Minibinder variants against a Corynebacterium stress protein

The target was a stress protein from Corynebacterium.

Target sequence: MHSYNSIAVGTDGSPTSLVAVRAAASLARVYDAQLTVICAHYTASGSMLNSTNAELSKIDIVTETGSQEILARARAIAEEEQAPRINVVSKAGQPANVLLESVAEYEVDLLVVGNKGMRSLAGRLFGNIPGNVAKKAPVDVMLVDTRAEGHD

Starting binder sequence: SREEIARLGRRFAREAPRLSPDELVDRARALEREIARILPGRAPYVVIVLRSPESRRRRGRERVEPLYDPDSRILPVSVDLPPDPDDQ

Here is the predicted structure of the unmutated complex.
Amino acid sequence: MHSYNSIAVGTDGSPTSLVAVRAAASLARVYDAQLTVICAHYTASGSMLNSTNAELSKIDIVTETGSQEILARARAIAEEEQAPRINVVSKAGQPANVLLESVAEYEVDLLVVGNKGMRSLAGRLFGNIPGNVAKKAPVDVMLVDTRAEGHD
Amino acid sequence: SREEIARLGRRFAREAPRLSPDELVDRARALEREIARILPGRAPYVVIVLRSPESRRRRGRERVEPLYDPDSRILPVSVDLPPDPDDQ
């Protein structure tokens, strides 16, 4: 049986992203894995924004203080799911960059993304070829349907 | 039955490498509905685990089996992506 040791999930605090957090936390319990919840925040320097992530810049701006509040909620969700080891991380930068950097930093072997996150990462993981999902990702990628209704 | 669910999961995993992200989600929801016809109670929540050639090289090649856990109600289904992206 294949198992995971280190699971990461990104959140911007939206209800849909928190669905992905709950799913990731439940799998962390099942696999007895560390869960790292990652929230990117904006800095006034603007140096972490780049043109390849222009679509992502339309996501609500998250301040550093706001990211701490988001991560507190995400931690509570992960605790409800009884994830055994929970790490919350706030990093300055574009969300896609922050996620991929965290994959390397925390030795992640499963990255959890929702539908919106998968579209945002598609150019990074496969170029702009439709239908190629996560073919070049260095880790396994779990796609979670992030529509809020009817799912835990 | 358990065998019927496993067969549905294997068929899904065989077809999935050709699908876009939107098609994958649509197919996962269809799989949830198919399983709901077999099992009484609430439909499972199907999650798709995509395994690239690079990830398999780094992690090993064993697959996560599509095992339904009634407590979590999450059904992970692994899809091994092909080594060469010569298809769309």

All complexes were modeled and all binding outcomes predicted from them, not measured.

Round 1 mutated the binder from S to M at position 52, V to P at position 64 and P to V at position 76. Together the mutations boosted predicted affinity, and the variant became the baseline. In a binder loop, S52 had hydrogen-bonded to the backbone of target A137; M52 lay against target A137 and V141 and bonded through its backbone to target D140. Loop residue P64 picked up target H2, and strand residue V76 met target L27. Added nonpolar contact may have helped, but the pose also shifted and no mutation could be credited alone.

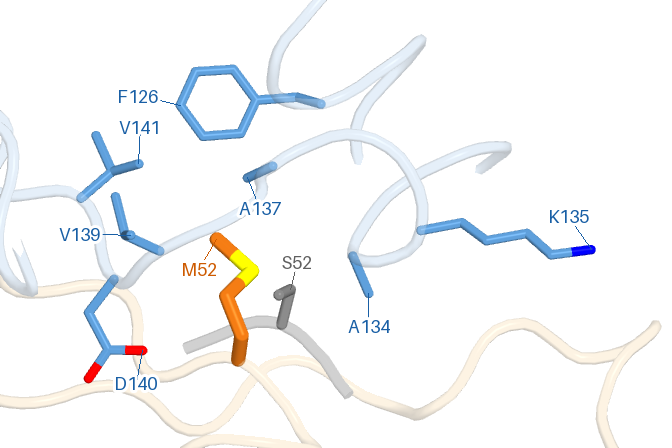
S to M at position 52, with the old side chain gray, the new one orange and target residues, including A137, D140 and V141, blue. The close-ups each come from a single predicted structure, whose polar contacts are dashed; the text goes by what most predictions agree on, which may be fewer bonds.

Round 2 tried R to Q at position 59, L to A at position 67 and D to L at position 87. Carrying these, the binder formed a weaker predicted interaction than the baseline. Binder Q59, in helix 3, touched only target H2, giving up arginine's contacts with target S3 and Y4 and its salt bridge to target D109. Binder L87 lost a bridge to target K135, and A67 no longer grazed target V30 and Y31. Removing the charge pairs was a plausible cause.

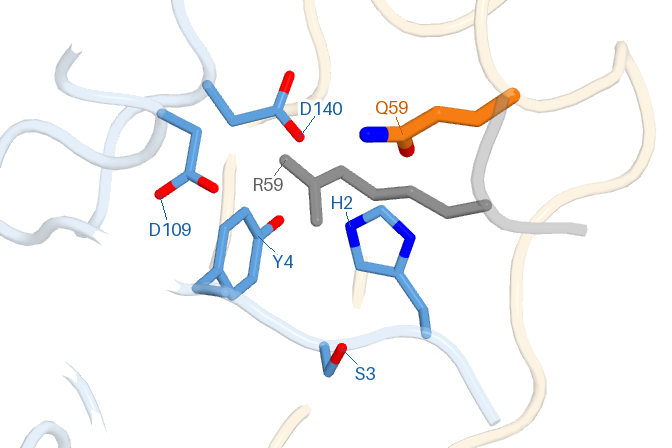
R to Q at position 59, near target H2, S3, Y4 and D109.

Round 3 tried L to D at position 50 and D to E at position 86. This form was predicted to grip the target far less tightly, and it could not be placed reliably. Binder L50, on strand 1, had rested against target F126 and L143, while loop residue D86 had no stable contact. A charge in that hydrophobic patch was the likelier problem.

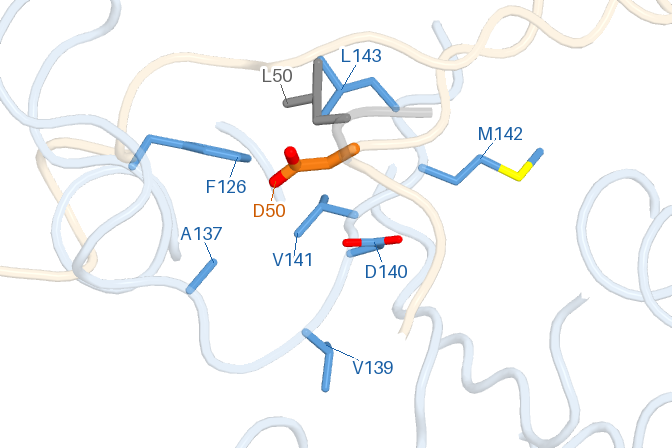
L to D at position 50, laid onto the earlier pose beside target F126, V141 and L143.

Round 4 tried R to P at position 18 and V to A at position 49. The pair was flagged for a large predicted affinity loss. No dependable complex emerged. Binder V49, on strand 1, had touched target Y4 and M142, which alanine may have been too short to cover. Binder R18 had no lasting target contact, but proline could have disrupted helix 1.

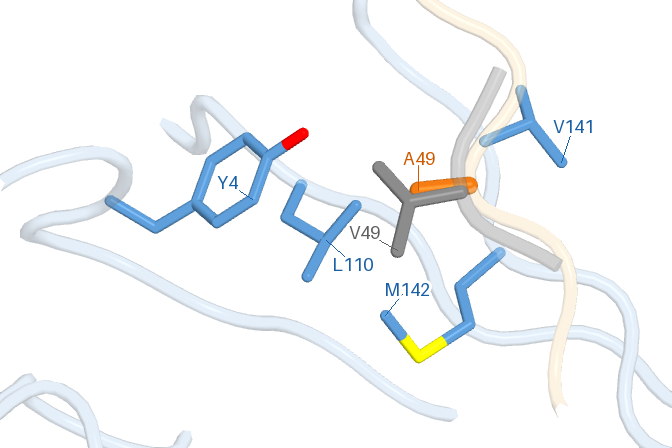
V to A at position 49, near target Y4, L110 and M142.

Round 5 tried L to I at position 24 and I to P at position 48. The variant was predicted to bind more tightly than the baseline and replaced it. In binder helix 2, I24 settled against target L143, which leucine had only brushed. On strand 1, P48 kept the backbone hydrogen bond to target L143 and also pressed against that residue, as did binder V25. Binder D71 gained a salt bridge to target R29. A closer hydrophobic fit around target L143 seemed a reasonable explanation.

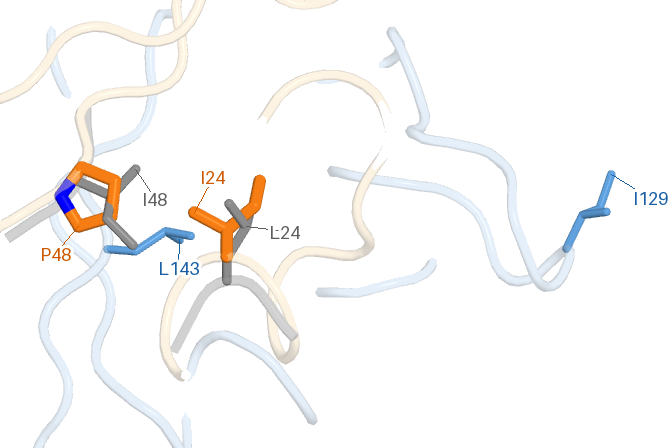
I to P at position 48 and L to I at position 24, near target I129 and L143.

Round 6 tried P to Y at position 64 and L to W at position 67. For this binder, the pair hindered predicted binding. Loop residue Y64 lost proline's contact with target H2. On binder strand 2, W67 kept target V30 but exchanged target Y31 for M1. The bridge from binder D71 to target R29 also disappeared, so the larger rings apparently displaced more than they added.

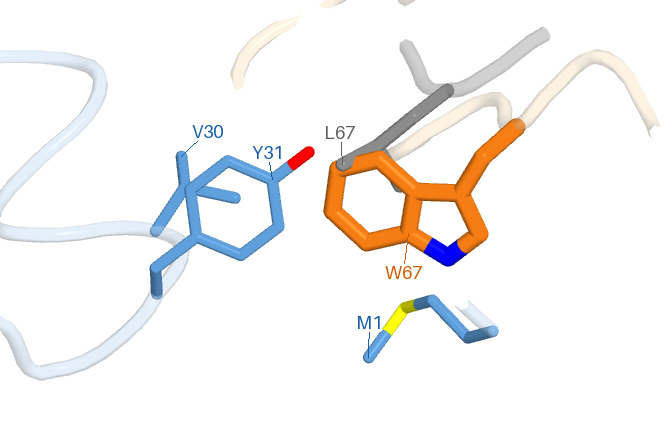
L to W at position 67, near target M1, V30 and Y31.

Round 7 tried L to F at position 50 and P to Q at position 82. The mutations severely compromised predicted affinity. Binder F50 kept leucine's partners and spread onto target M118 and V141, but binder P21, I24 and V25 lost target F126, L143 and M118, respectively. Loop residue Q82 also let go of target K135. The ring may have crowded helix 2 off the patch they shared.

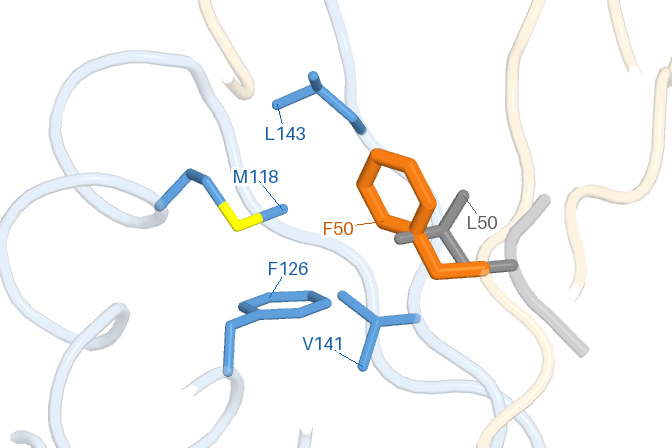
L to F at position 50, near target M118, F126, V141 and L143.

Round 8 tried V to Y at position 25 and I to G at position 74. With these, the modeled interaction was far weaker than the baseline's. In helix 2, Y25 traded target M118 for N115 and V144. On strand 3, G74 had no side chain to replace isoleucine against target A23 and L27, and binder V76 lost target L27 too. Uncovering that helical surface probably hurt, although tyrosine's bulk could have contributed.

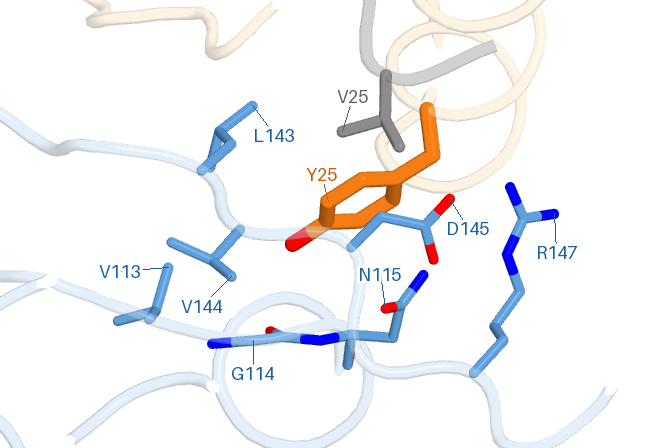
V to Y at position 25, near target N115, L143, V144 and D145.

Round 9 tried P to L at position 48 and V to P at position 76. This form had a much looser predicted grip. Binder L48 retained the backbone bond to target L143 without proline's close packing, while P76 still reached target L27. The binder moved, separating I24 from target L143 and V25 from target L143 and D145. This again suggested that the fit around target L143 mattered.

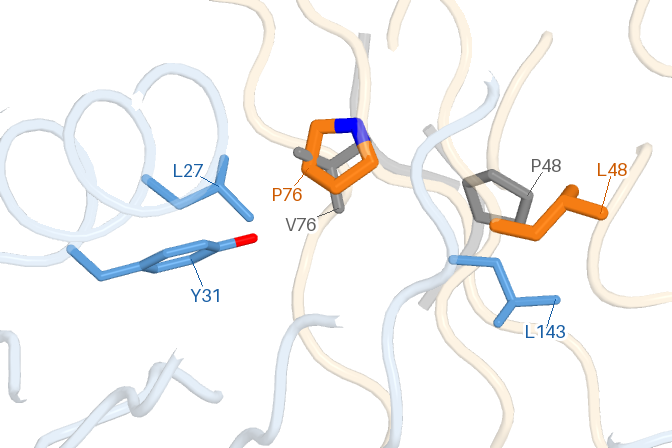
P to L at position 48 and V to P at position 76, near target L27, Y31 and L143.

Round 10 tried Y to F at position 45 and L to I at position 50. The prediction flagged a large affinity loss. On strand 1, F45 lacked a hydroxyl, lost the hydrogen bond to the backbone of target D145, and touched target A23 instead of V144. Binder I50 held its backbone bond but exchanged packing with target F126 for V141. Either the missing bond or isoleucine's different branching could have been responsible.

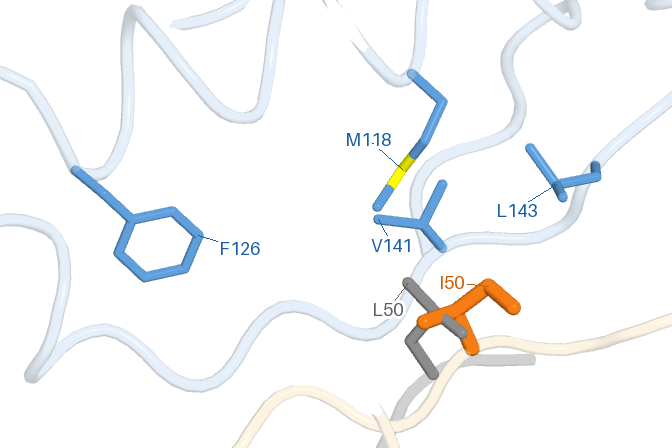
L to I at position 50, near target F126, V141 and L143.

Round 11 tried V to F at position 49 and S to Q at position 72. The variant was computed to bind far less tightly than the baseline, and its position on the target was uncertain. Loop residue S72 had only skimmed target S26 and R29, so suspicion fell on binder position 49. Together with round 4, this suggested that the space by target Y4 and M142 suited valine's size, though neither round isolated it.

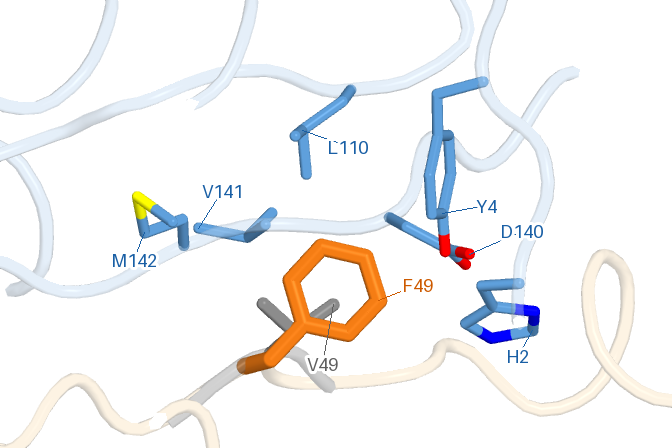
V to F at position 49, near target Y4, L110 and M142.

Round 12 tried I to Y at position 24 and L to V at position 67. The pair greatly hindered predicted binding. Binder Y24 left target L143 for M118, L121, A122, L125 and F126, while V67 kept target Y31 but lost V30. In the altered pose, binder V25 came away from target L143 and D145. Tyrosine seemed to find its new partners at the expense of the existing fit.

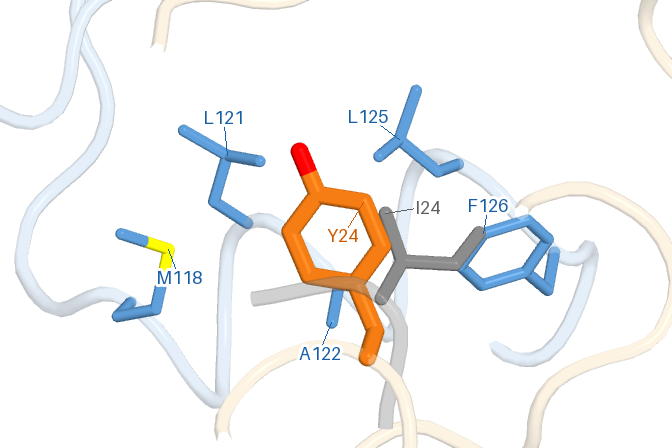
I to Y at position 24, with the old binder laid onto the new pose near target M118, L121, A122, L125 and F126.

Round 13 tried P to V at position 17 and S to W at position 72. The mutations compromised predicted affinity. Binder position 17, in helix 1, made no consistent target contact either way. Loop residue W72 leaned on target R29 and Q82, but binder D69 and D71 both lost their salt bridges to that arginine. The large ring may have displaced more useful charge pairs.

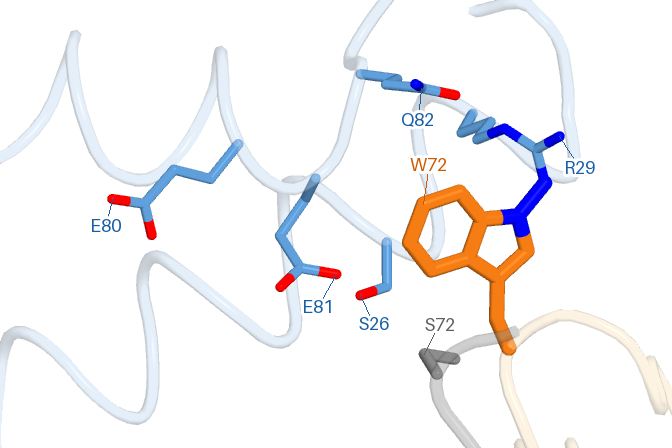
S to W at position 72, near target S26, R29 and Q82.

Round 14 tried V to M at position 47 and R to M at position 58. The predicted interaction roughly matched that of the baseline, which was retained. On strand 1, M47 added target A23 and L27 to valine's contact with target M142, and in helix 3, M58 reached target P138. The pose shifted, however, and binder Y45 lost target V144 and D145. Gains and losses may have canceled.

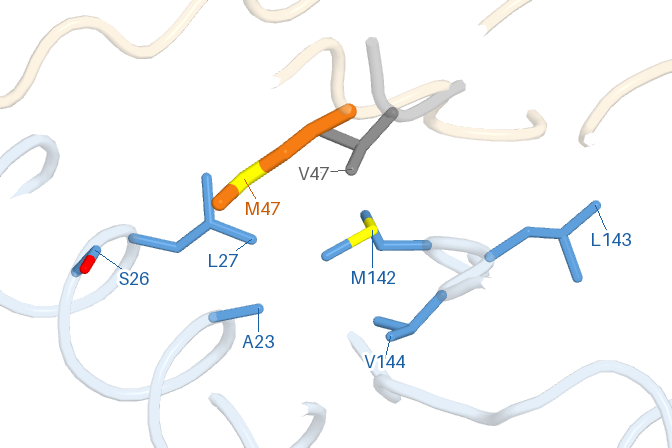
V to M at position 47, near target A23, L27 and M142.

Round 15 tried Y to R at position 45 and V to Y at position 47. This form was predicted to grip more tightly and became the baseline. Binder R45 gave up target V144 but preserved the hydrogen bond to the backbone of target D145. Binder Y47 spanned target A23, L27, M142 and V144, where valine had reached only M142. Covering that nonpolar surface while keeping the bond may have distinguished this pair from round 14.

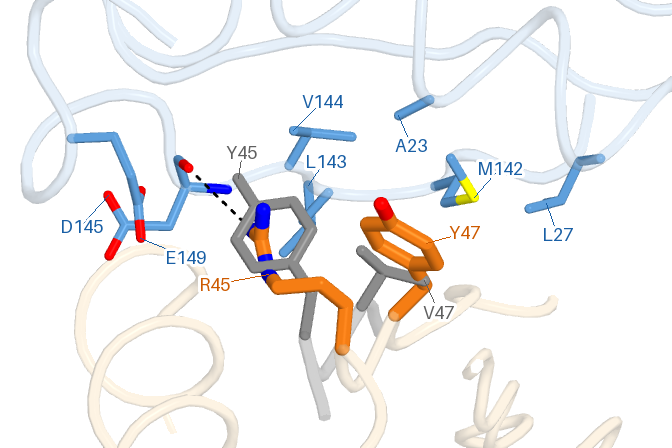
V to Y at position 47 and Y to R at position 45, near target A23, L27, M142, V144 and D145.

Round 16 tried L to M at position 19 and Y to K at position 47. These were flagged for a predicted affinity loss. Binder K47 kept target M142 and formed a salt bridge with target D152, but abandoned target A23, L27 and V144. Loop position 19 lost only a faint contact with target V133. The new charge pair apparently could not replace the ring's coverage.

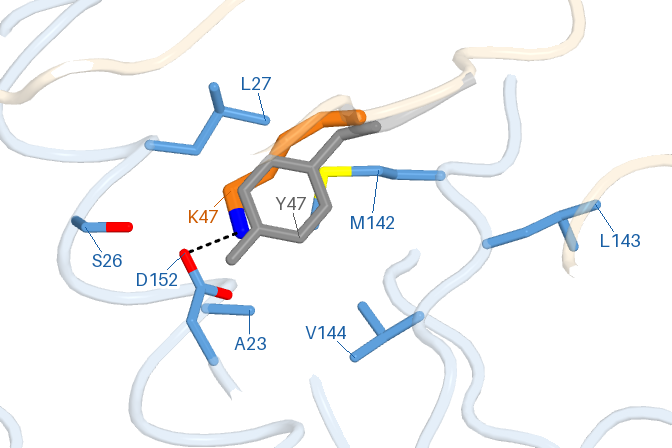
Y to K at position 47, near target A23, L27, M142 and D152.

Round 17 tried L to W at position 19, P to W at position 21 and D to Y at position 84. The variant was predicted to bind about as tightly as the baseline and was not kept. In helix 2, W21 touched target A134 and L143 in place of F126, and the binder repositioned. Loop residues W19 and Y84 found no steady target partner, so the extra aromatic bulk seemed to offer little.

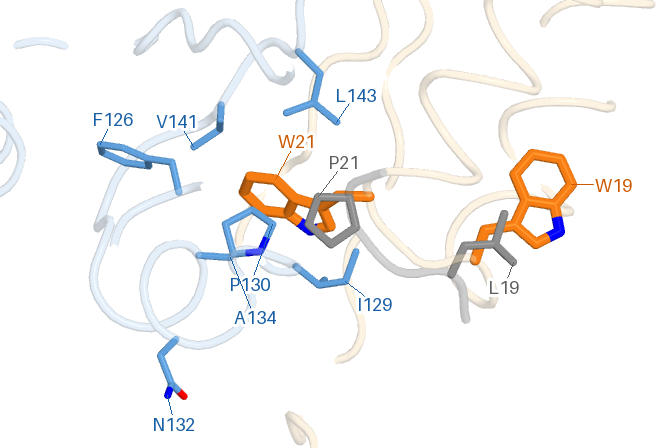
P to W at position 21 and L to W at position 19, near target F126, A134 and L143.

Round 18 tried P to N at position 21 and M to S at position 52. The pair was roughly neutral for predicted binding, and the baseline stood. Binder N21 met target L143 rather than F126. Binder S52 exchanged methionine's contacts for target K135 and K136 and a hydrogen bond to the backbone of target A137. Both positions appeared tolerant, which cautioned against crediting methionine for round 1.

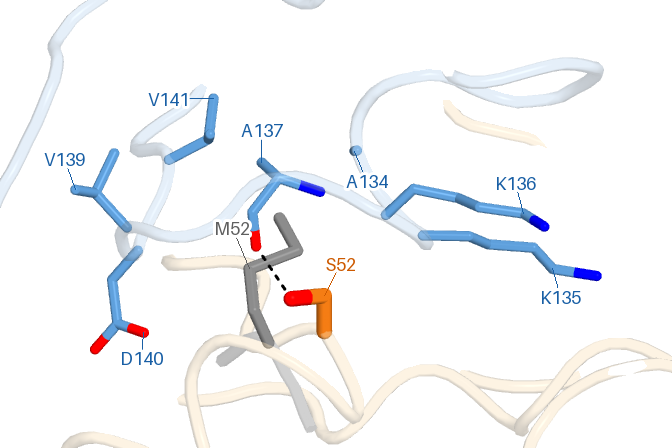
M to S at position 52, near target K135, K136, A137 and D140.

Round 19 tried Y to F at position 47 and L to F at position 50. The mutations sharply compromised predicted affinity. Both residues kept their target partners, so their own contacts did not explain the drop. Elsewhere, binder I24, V25 and R51 lost their packing against target L143, M118 and D140, respectively. The helix 2 losses echoed round 7, pointing to F50 as the likelier cause.

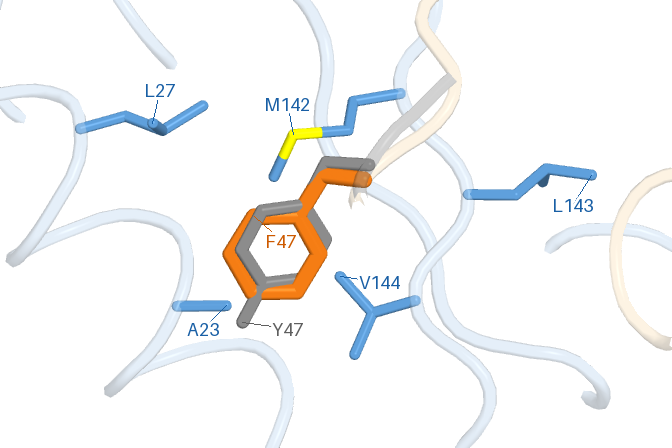
Y to F at position 47, near target A23, L27, M142 and V144.

The best design was the round 15 variant, carrying I24, R45, Y47, P48, M52, P64 and V76 from rounds 1, 5 and 15. Its predicted binding was far better than the start's, and its interface was modeled with confidence.

Final binder sequence: SREEIARLGRRFAREAPRLSPDEIVDRARALEREIARILPGRAPRVYPVLRMPESRRRRGRERPEPLYDPDSRILVVSVDLPPDPDDQ

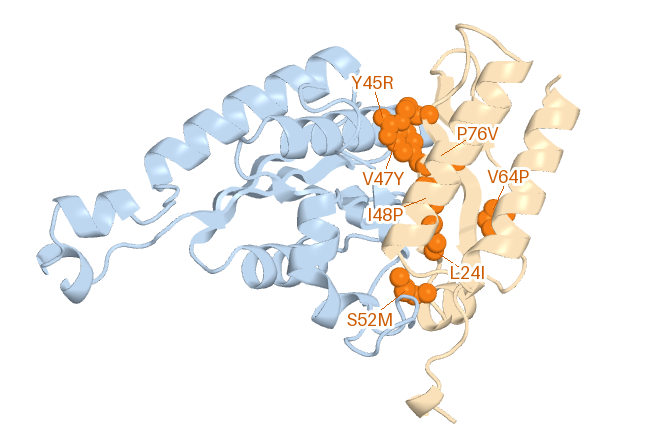
The final complex, with the target pale blue, the binder pale orange and side chains that differ from the start as orange spheres.

Overall, the predictions favored a binder strand paired through its backbone at positions 48 and 50 with target L143 and V141. Side-chain preferences were inferences, since mutations always came in groups. Along that strand they were a hydrogen-bond donor at 45 for the backbone of target D145, tyrosine at 47 across target A23, L27, M142 and V144, proline at 48, valine at 49, and leucine at 50 against target F126 and L143. Around it, the models favored compact aliphatic residues at binder positions 24 and 25 against target L143 and at 74 and 76 against target L27, plus arginine at 59 for target D109. Binder positions 21 and 52 allowed more variety. The predictions argued against charge, rings or altered branching at 50, resizing 49, lysine at 47, glycine at 74, and large aromatics at 24, 25, 67 or 72, where new contacts came with the loss of existing ones.